Researcher: How can a helical minibinder cover a hydrophobic patch and an adjoining glycine-rich loop while satisfying the polar groups around them? That is the problem at this site on the mannose-specific IIA component of the PTS system from Lactobacillaceae.

Target: MLGILVCTHGMAAKGMVNSAEMICGRQTNLRTVAFKNGETLDQLSENIKRQLNSLNSQQGTLILTDIKGGSPFNVLVGIILNNEQYQLITGVNLPMLLEALINRQQDGLIALTKKVLIAGHKGIYHYKFVNSKKLEEEF

Starting binder: NNDDEPLSPADERRLRADSEYLMRKVMEEAARRGVPFDADAAMAFIVSVMDDFFPRKQIYRTLRQVVRELQA

Computed backbone of the complex, before any changes:
Amino acid sequence: MLGILVCTHGMAAKGMVNSAEMICGRQTNLRTVAFKNGETLDQLSENIKRQLNSLNSQQGTLILTDIKGGSPFNVLVGIILNNEQYQLITGVNLPMLLEALINRQQDGLIALTKKVLIAGHKGIYHYKFVNSKKLEEEF
Amino acid sequence: NNDDEPLSPADERRLRADSEYLMRKVMEEAARRGVPFDADAAMAFIVSVMDDFFPRKQIYRTLRQVVRELQA
């Protein structure tokens, strides 16, 4: 089972995991890191490393973060660099996290990464109102 | 043009801290692998990581300063 780390500015990671577990049940091999006000990049790096070390990473680890170029993303890049045991996706949303949790037992790291990207985009839906004037014209 | 505008003091501090952190990690990885450090490749890589938040010209300028200081 792949490890999952969610790392964000502030408490967004923890809140999103709470929401995901309401939907798909309690999860193991899943960790969160919050980038806190006043935290240095080295402190954030050490917190991330501790959480990564607590994961079972034999099959690899998928890392989800909030925004490309933010300090959490930059610190994560500095930790993983070109290590193929990791994949890193920005723009985390609840559809992405749910896809990762539901499918990580069936998929390897690269295949899961692709599915999570697709789920993130597909999970964004713009509600459109049905035009009632069109229905009247049929009568 | 955003490349020519001065950064706020807070943004300038963040740009410097993130640039120094990333450059230090790239230098450490080259040393760990036993390969020569390639400053131009490292700067291009770090720019690609950071350029959604900061103008590319200012990232390059900062990275040149960081490389000089870390190699001194």
């Amino acid at each position: 089972m792949l490890g999952i780390l969610v790392c964000t500015h502030g408490m967004a990671a923890k809140g999103m995991v709470n929401s995901a577990e309401m939907i798909c049940g309690r999860q193991t091999n899943l960790r969160t890191v919050a980038f806190k006000n006043g935290e240095t990049l080295d402190q954030l790096s050490e917190n991330i490393k501790r959480q990564l070390n607590s994961l079972n990473s034999q099959q690899g680890t998928l890392i989800l973060t909030d925004i490309k170029g933010g300090s959490p993303f930059n610190v994560l890049v500095g930790i993983i660099l070109n290590n193929e045991q990791y994949q890193l996706i920005t723009g985390v949303n609840l559809p992405m996290l749910l896809e990762a949790l539901i499918n990580r037992q069936q998929d390897g790291l690269i295949a899961l990464t692709k599915k999570v990207l697709i789920a993130g985009h597909k999970g964004i839906y713009h509600y459109k109102f049905v035009n009632s004037k069109k229905l009247e014209e049929e009568f | 043009n955003n490349d020519d505008e001065p950064l706020s003091p807070a943004d300038e501090r963040r740009l410097r801290a993130d640039s120094e952190y990333l450059m230090r990690k790239v230098m450490e990885e080259a040393a760990r692998r036993g390969v020569p450090f390639d400053a131009d490749a490292a700067m291009a890589f770090i720019v690609s990581v950071m350029d959604d938040f900061f103008p590319r010209k200012q990232i390059y300028r900062t990275l040149r300063q960081v490389v000089r200081e870390l190699q001194a």

Modeller: Every structure and outcome here is predicted, and none rests on a binding measurement. The binder's first helix lies against target helices carrying Leu41, Val75, Val77 and Leu81. Its second helix meets the target's Phe73, Val77 and the loop from Lys68 to Gly70.

Researcher: What does E29L do in the first helix?

Modeller: It underperforms the start in silico. Binder Glu29 rests against target Leu81, a plausible partner for leucine, but the variant has no reliable docked structure to explain the result.

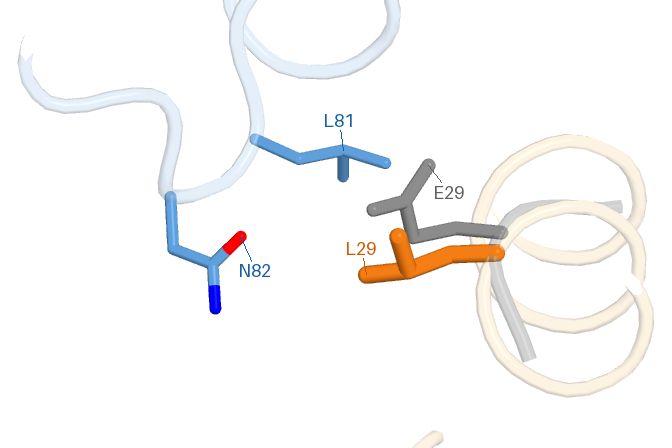
E29L near target Leu81 and Asn82, with the old side chain gray, the new one orange and target residues blue. Only one of the repeated predictions is pictured each time, with dashes for its possible hydrogen bonds; the description keeps to bonds found in a majority of the models.

Researcher: And V49Y, in the second helix?

Modeller: It is predicted to weaken binding. Binder Val49 sits against target Phe73 and Val77. Tyrosine may be too bulky there, though its placement is uncertain.

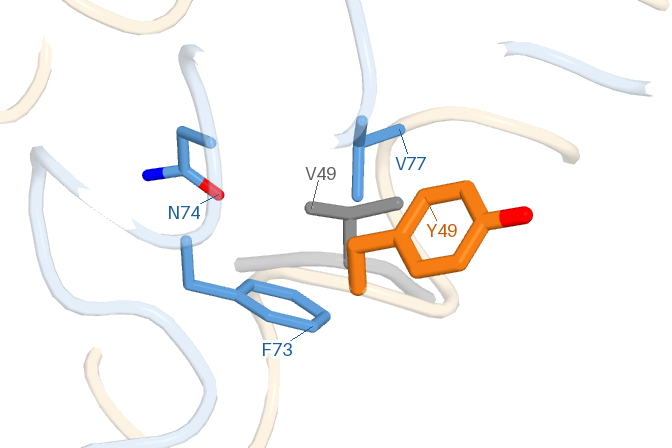
V49Y beside target Phe73, Asn74 and Val77.

Researcher: What about R24K with M50H?

Modeller: The pair underperforms in silico. Binder Arg24 forms a salt bridge with target Asp42, while binder Met50 only grazes target Asn74. The new contacts are unclear, and neither change can be blamed alone.

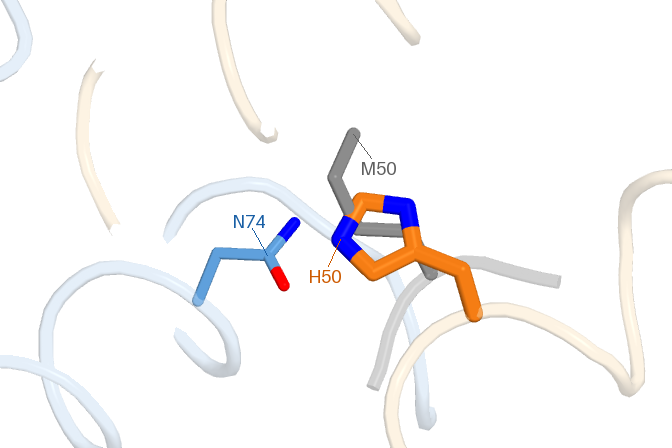
M50H near target Asn74.

Researcher: Suppose E29L comes with F53T?

Modeller: Binding is predicted to weaken. Binder Phe53 covers target Ile67, Gly69 and Gly70, but the variant cannot be placed reliably. Since E29L loses ground by itself, this says little about threonine.

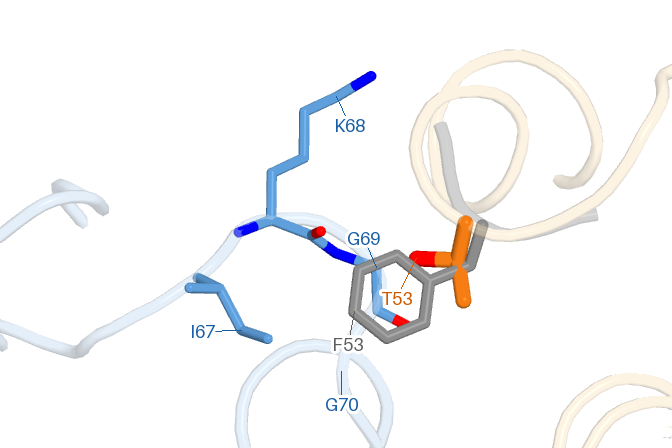
F53T at the target stretch from Ile67 to Gly70.

Researcher: How do R14M and L22F fare together?

Modeller: They underperform in silico, so the start remains the working design. Binder Arg14 skims target Gly69 through Ser71, and binder Leu22 lies on target Asn74 and Val77. No trustworthy arrangement emerges for their replacements.

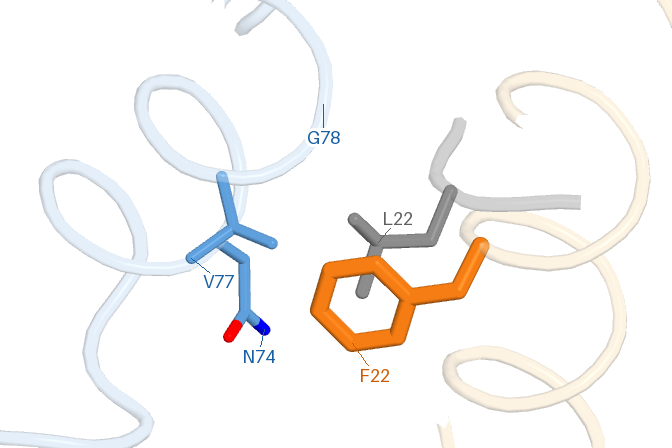
L22F beside target Asn74, Val77 and Gly78.

Researcher: What happens with F53A?

Modeller: It outperforms the start by a wide margin in silico and becomes the working design. Where phenylalanine spans target Ile67, Gly69 and Gly70, alanine touches only Gly69. A small side chain may let the second helix settle more comfortably against the loop's backbone.

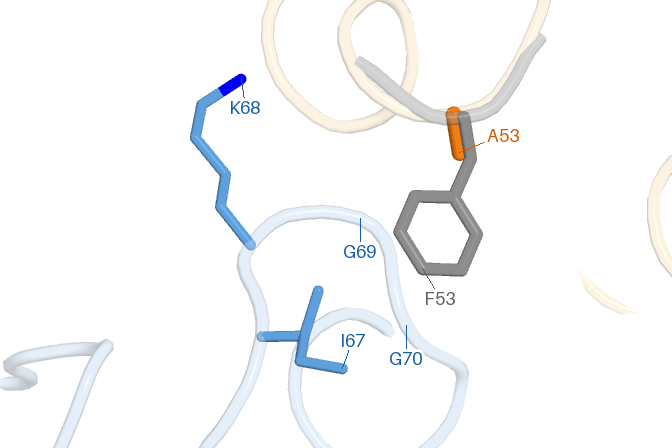
F53A facing target Ile67, Lys68, Gly69 and Gly70.

Researcher: On that design, what does Y21L do?

Modeller: It is predicted to weaken binding. Leucine still meets target Leu41 and Val75 but lacks tyrosine's hydrogen bonds to target Ser45 and the Val75 backbone. Binder Arg24 also loses its salt bridge to target Asp42. A new hydrogen bond from binder Glu29 to target Asn82 apparently cannot compensate.

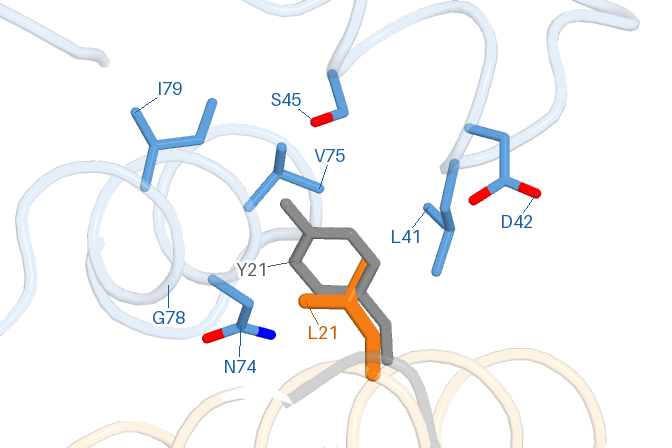
Y21L among target Leu41, Asp42, Ser45 and Val75.

Researcher: And M50E?

Modeller: It underperforms badly in silico, with no dependable bound structure. Binder Met50 hardly reaches target Asn74, so direct contacts do not explain this. Methionine might support the binder's own fold in a way a charged residue cannot.

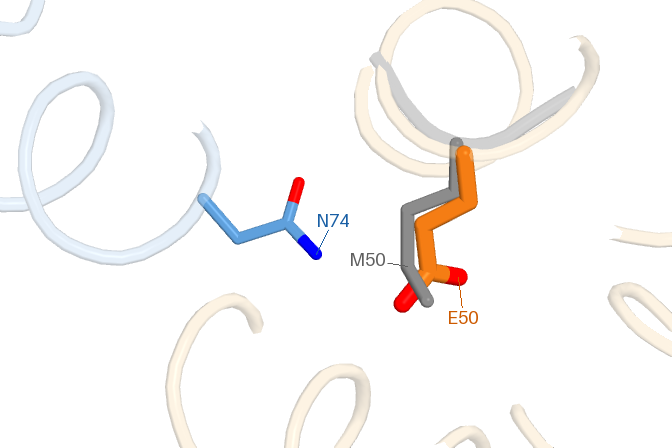
M50E near target Asn74.

Researcher: What about Y21F?

Modeller: This change is predicted to strengthen binding and is carried forward. Phenylalanine gives up tyrosine's hydrogen bonds and nestles against target Leu41, Ser45 and Val75. Those bonds therefore seem dispensable, and leucine's shortfall more likely reflects the missing aromatic ring.

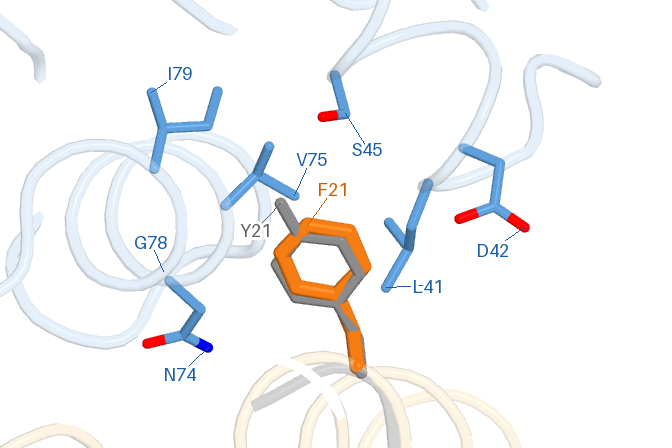
Y21F among target Leu41, Ser45 and Val75.

Researcher: How does S48D compare?

Modeller: Predicted binding is about the same, and the working design keeps serine. Either residue hydrogen bonds to target Lys68 through its own backbone, which may be why the added charge matters little.

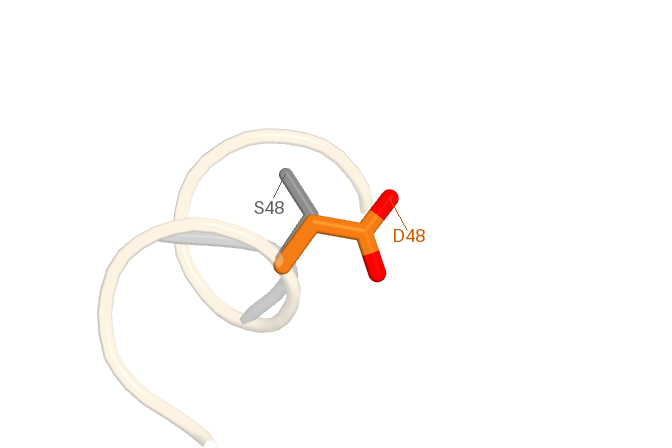
S48D, with no target residue close enough to draw.

Researcher: What comes of E29D with D52T?

Modeller: Together they outperform the working design in silico, and both are kept. Binder Asp29 retains contact with target Leu81 and adds packing and a hydrogen bond with target Asn82. Binder Thr52 trades aspartate's salt bridge with target Lys68 for a hydrogen bond to that residue's backbone, and the backbone of binder Val49 now bonds to Lys68 too. Either change, or both, could account for the gain.

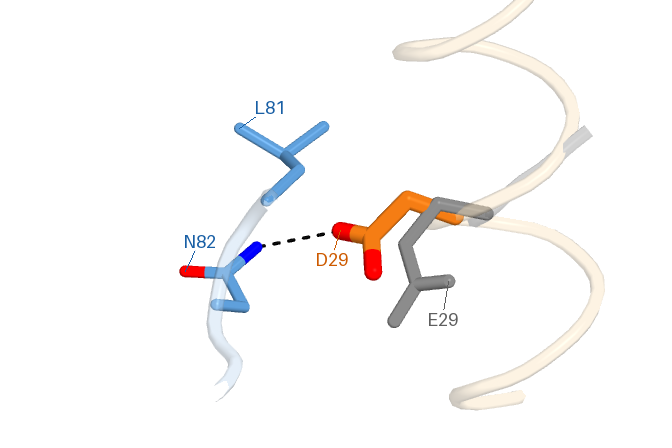
E29D beside target Leu81 and Asn82.

Researcher: And L22F by itself?

Modeller: It is predicted to weaken binding sharply. The ring keeps leucine's contacts with target Asn74 and Val77 and adds Gly78, but binder Val49 loses its backbone bond to target Lys68. Extra bulk against the target helix may nudge the binder out of position.

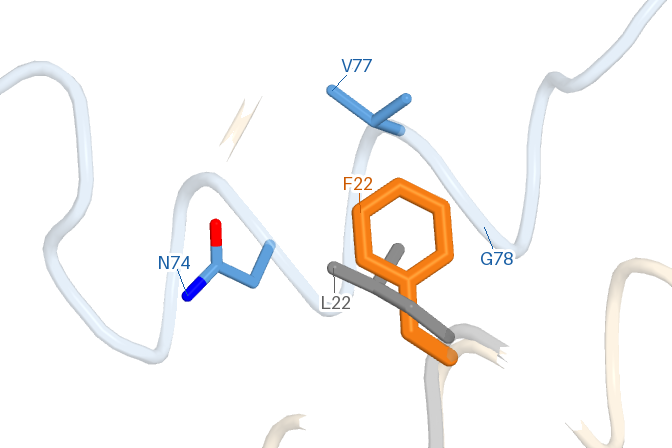
L22F against target Asn74, Val77 and Gly78.

Researcher: What does D29N do?

Modeller: It underperforms in silico. Asparagine still touches target Leu81 and Asn82, but the hydrogen bond to Asn82 disappears. As the sizes are similar, a carboxylate is probably the better partner for that residue.

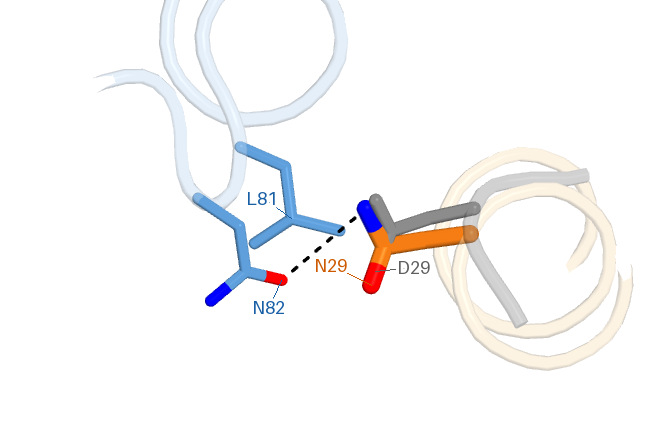
D29N next to target Leu81 and Asn82.

Researcher: How about V49L with T52D?

Modeller: The variant is roughly level in silico, so neither change is adopted. Binder Leu49 still covers target Phe73 and Val77 but lacks valine's backbone bond to target Lys68. Binder Asp52 regains its salt bridge with that lysine in place of threonine's hydrogen bond. These shifts may offset each other.

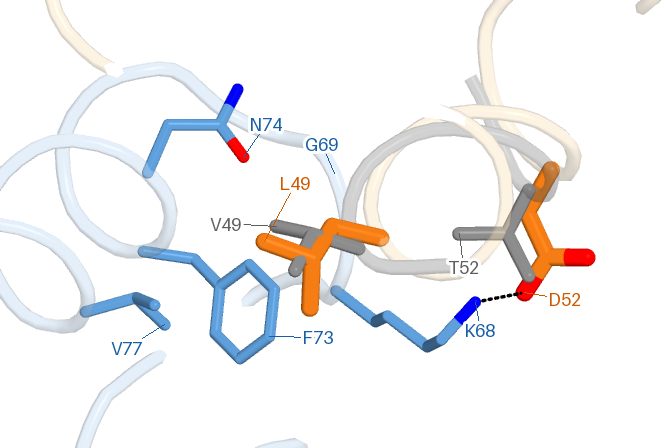
V49L and T52D with target Lys68, Phe73 and Val77.

Researcher: And S48Y?

Modeller: Binding is predicted to weaken. The backbone bond to target Lys68 survives, while on the other helix binder Asp29 loses its packing against target Asn82. The local contacts offer no clear cause.

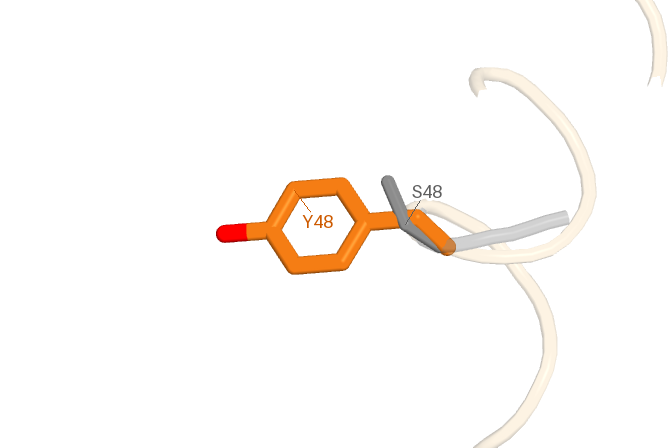
S48Y, with no target residue near enough to show.

Researcher: What is the effect of F45E?

Modeller: It underperforms the working design in silico. Binder Phe45, in the second helix, covers target Val77 and Leu81, whereas glutamate finds no lasting contact. A charged group presumably suits this hydrophobic surface poorly.

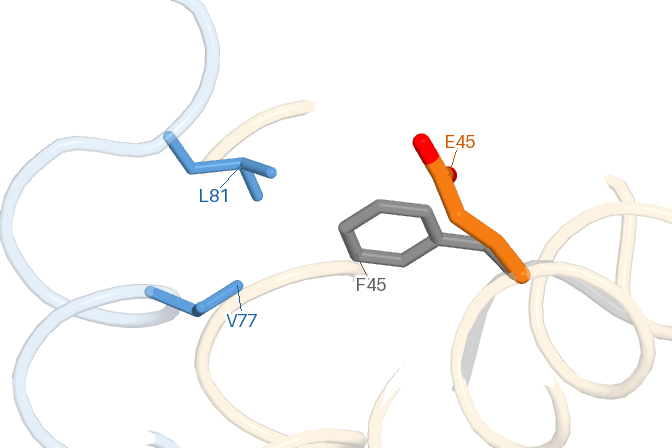
F45E facing target Val77 and Leu81.

Researcher: What about D29H with M50S?

Modeller: The pair is predicted to weaken binding greatly. Binder His29 keeps the Leu81 contact and the hydrogen bond to target Asn82, but stops packing against Asn82. Binder Ser50 bonds through its backbone to target Lys68, which methionine only brushes, and binder Arg14 and Asp51 pick up contacts with target Gly69. However, binder Val49 loses its hold on target Lys68 and Val77, and binder Asp51 loses its salt bridge to Lys68. The second helix seems to shift unfavorably, though the two changes cannot be separated.

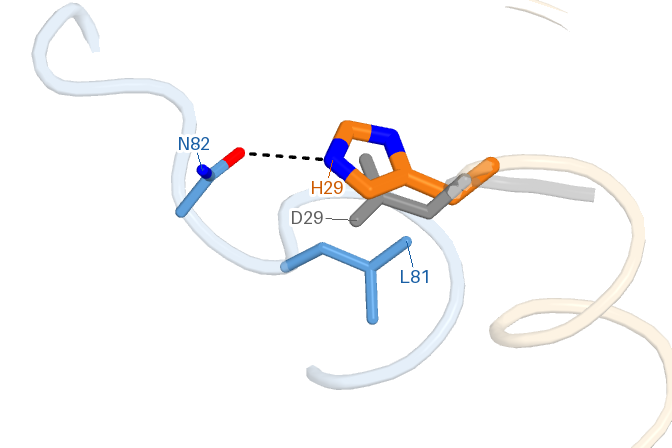
D29H beside target Leu81 and Asn82.

Researcher: How does F21I fare?

Modeller: It underperforms heavily in silico. Isoleucine reaches target Leu41 and Val75 but misses Ser45, while binder Ala17 gains a contact with Leu41. Like leucine, it seems a poor substitute for a broad, flat ring.

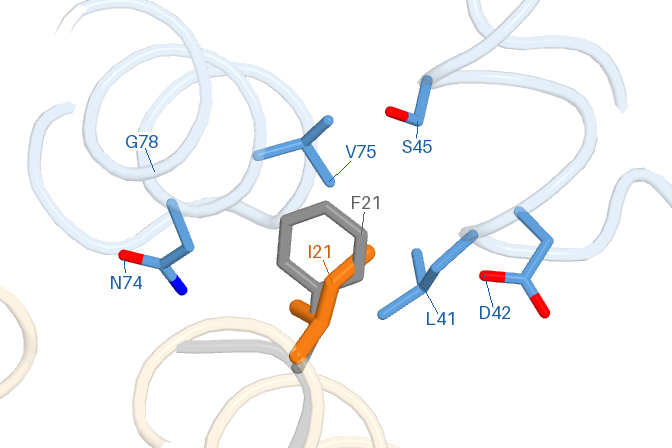
F21I among target Leu41, Ser45 and Val75.

Researcher: Which design is best overall?

Modeller: The one carrying Y21F, E29D, D52T and F53A, which far outperforms the start in silico and has a confidently predicted interface.

Its sequence: NNDDEPLSPADERRLRADSEFLMRKVMEDAARRGVPFDADAAMAFIVSVMDTAFPRKQIYRTLRQVVRELQA

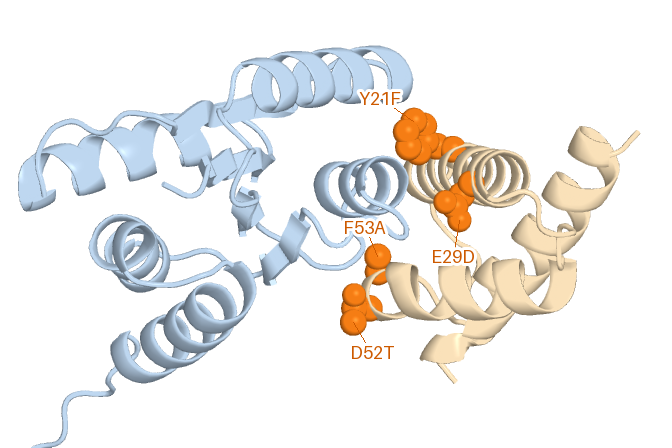
The whole final complex, with the target pale blue, the binder pale orange and side chains that differ from the start as orange spheres.

Researcher: So what does this target want from a binder?

Modeller: On the binder's first helix, the predictions favor phenylalanine at 21 against target Leu41, Ser45 and Val75, leucine at 22 against Asn74 and Val77, and aspartate at 29 bonding to Asn82. Binder Asp18 adds hydrogen bonds to target Ser71 and Asn74, though no variant tests it.

On the second helix, they favor hydrophobic residues at 45 and 49 over target Phe73, Val77 and Leu81, and a small alanine at 53 against Gly69. Target Lys68 is held by the backbones of binder Ser48 and Val49, a salt bridge from Asp51 and a hydrogen bond from Thr52.

They also favor keeping binder Met50, and avoiding aromatic bulk at 22, 48, 49 and 53, branched aliphatic residues at 21, and a negative charge at 45 or 50.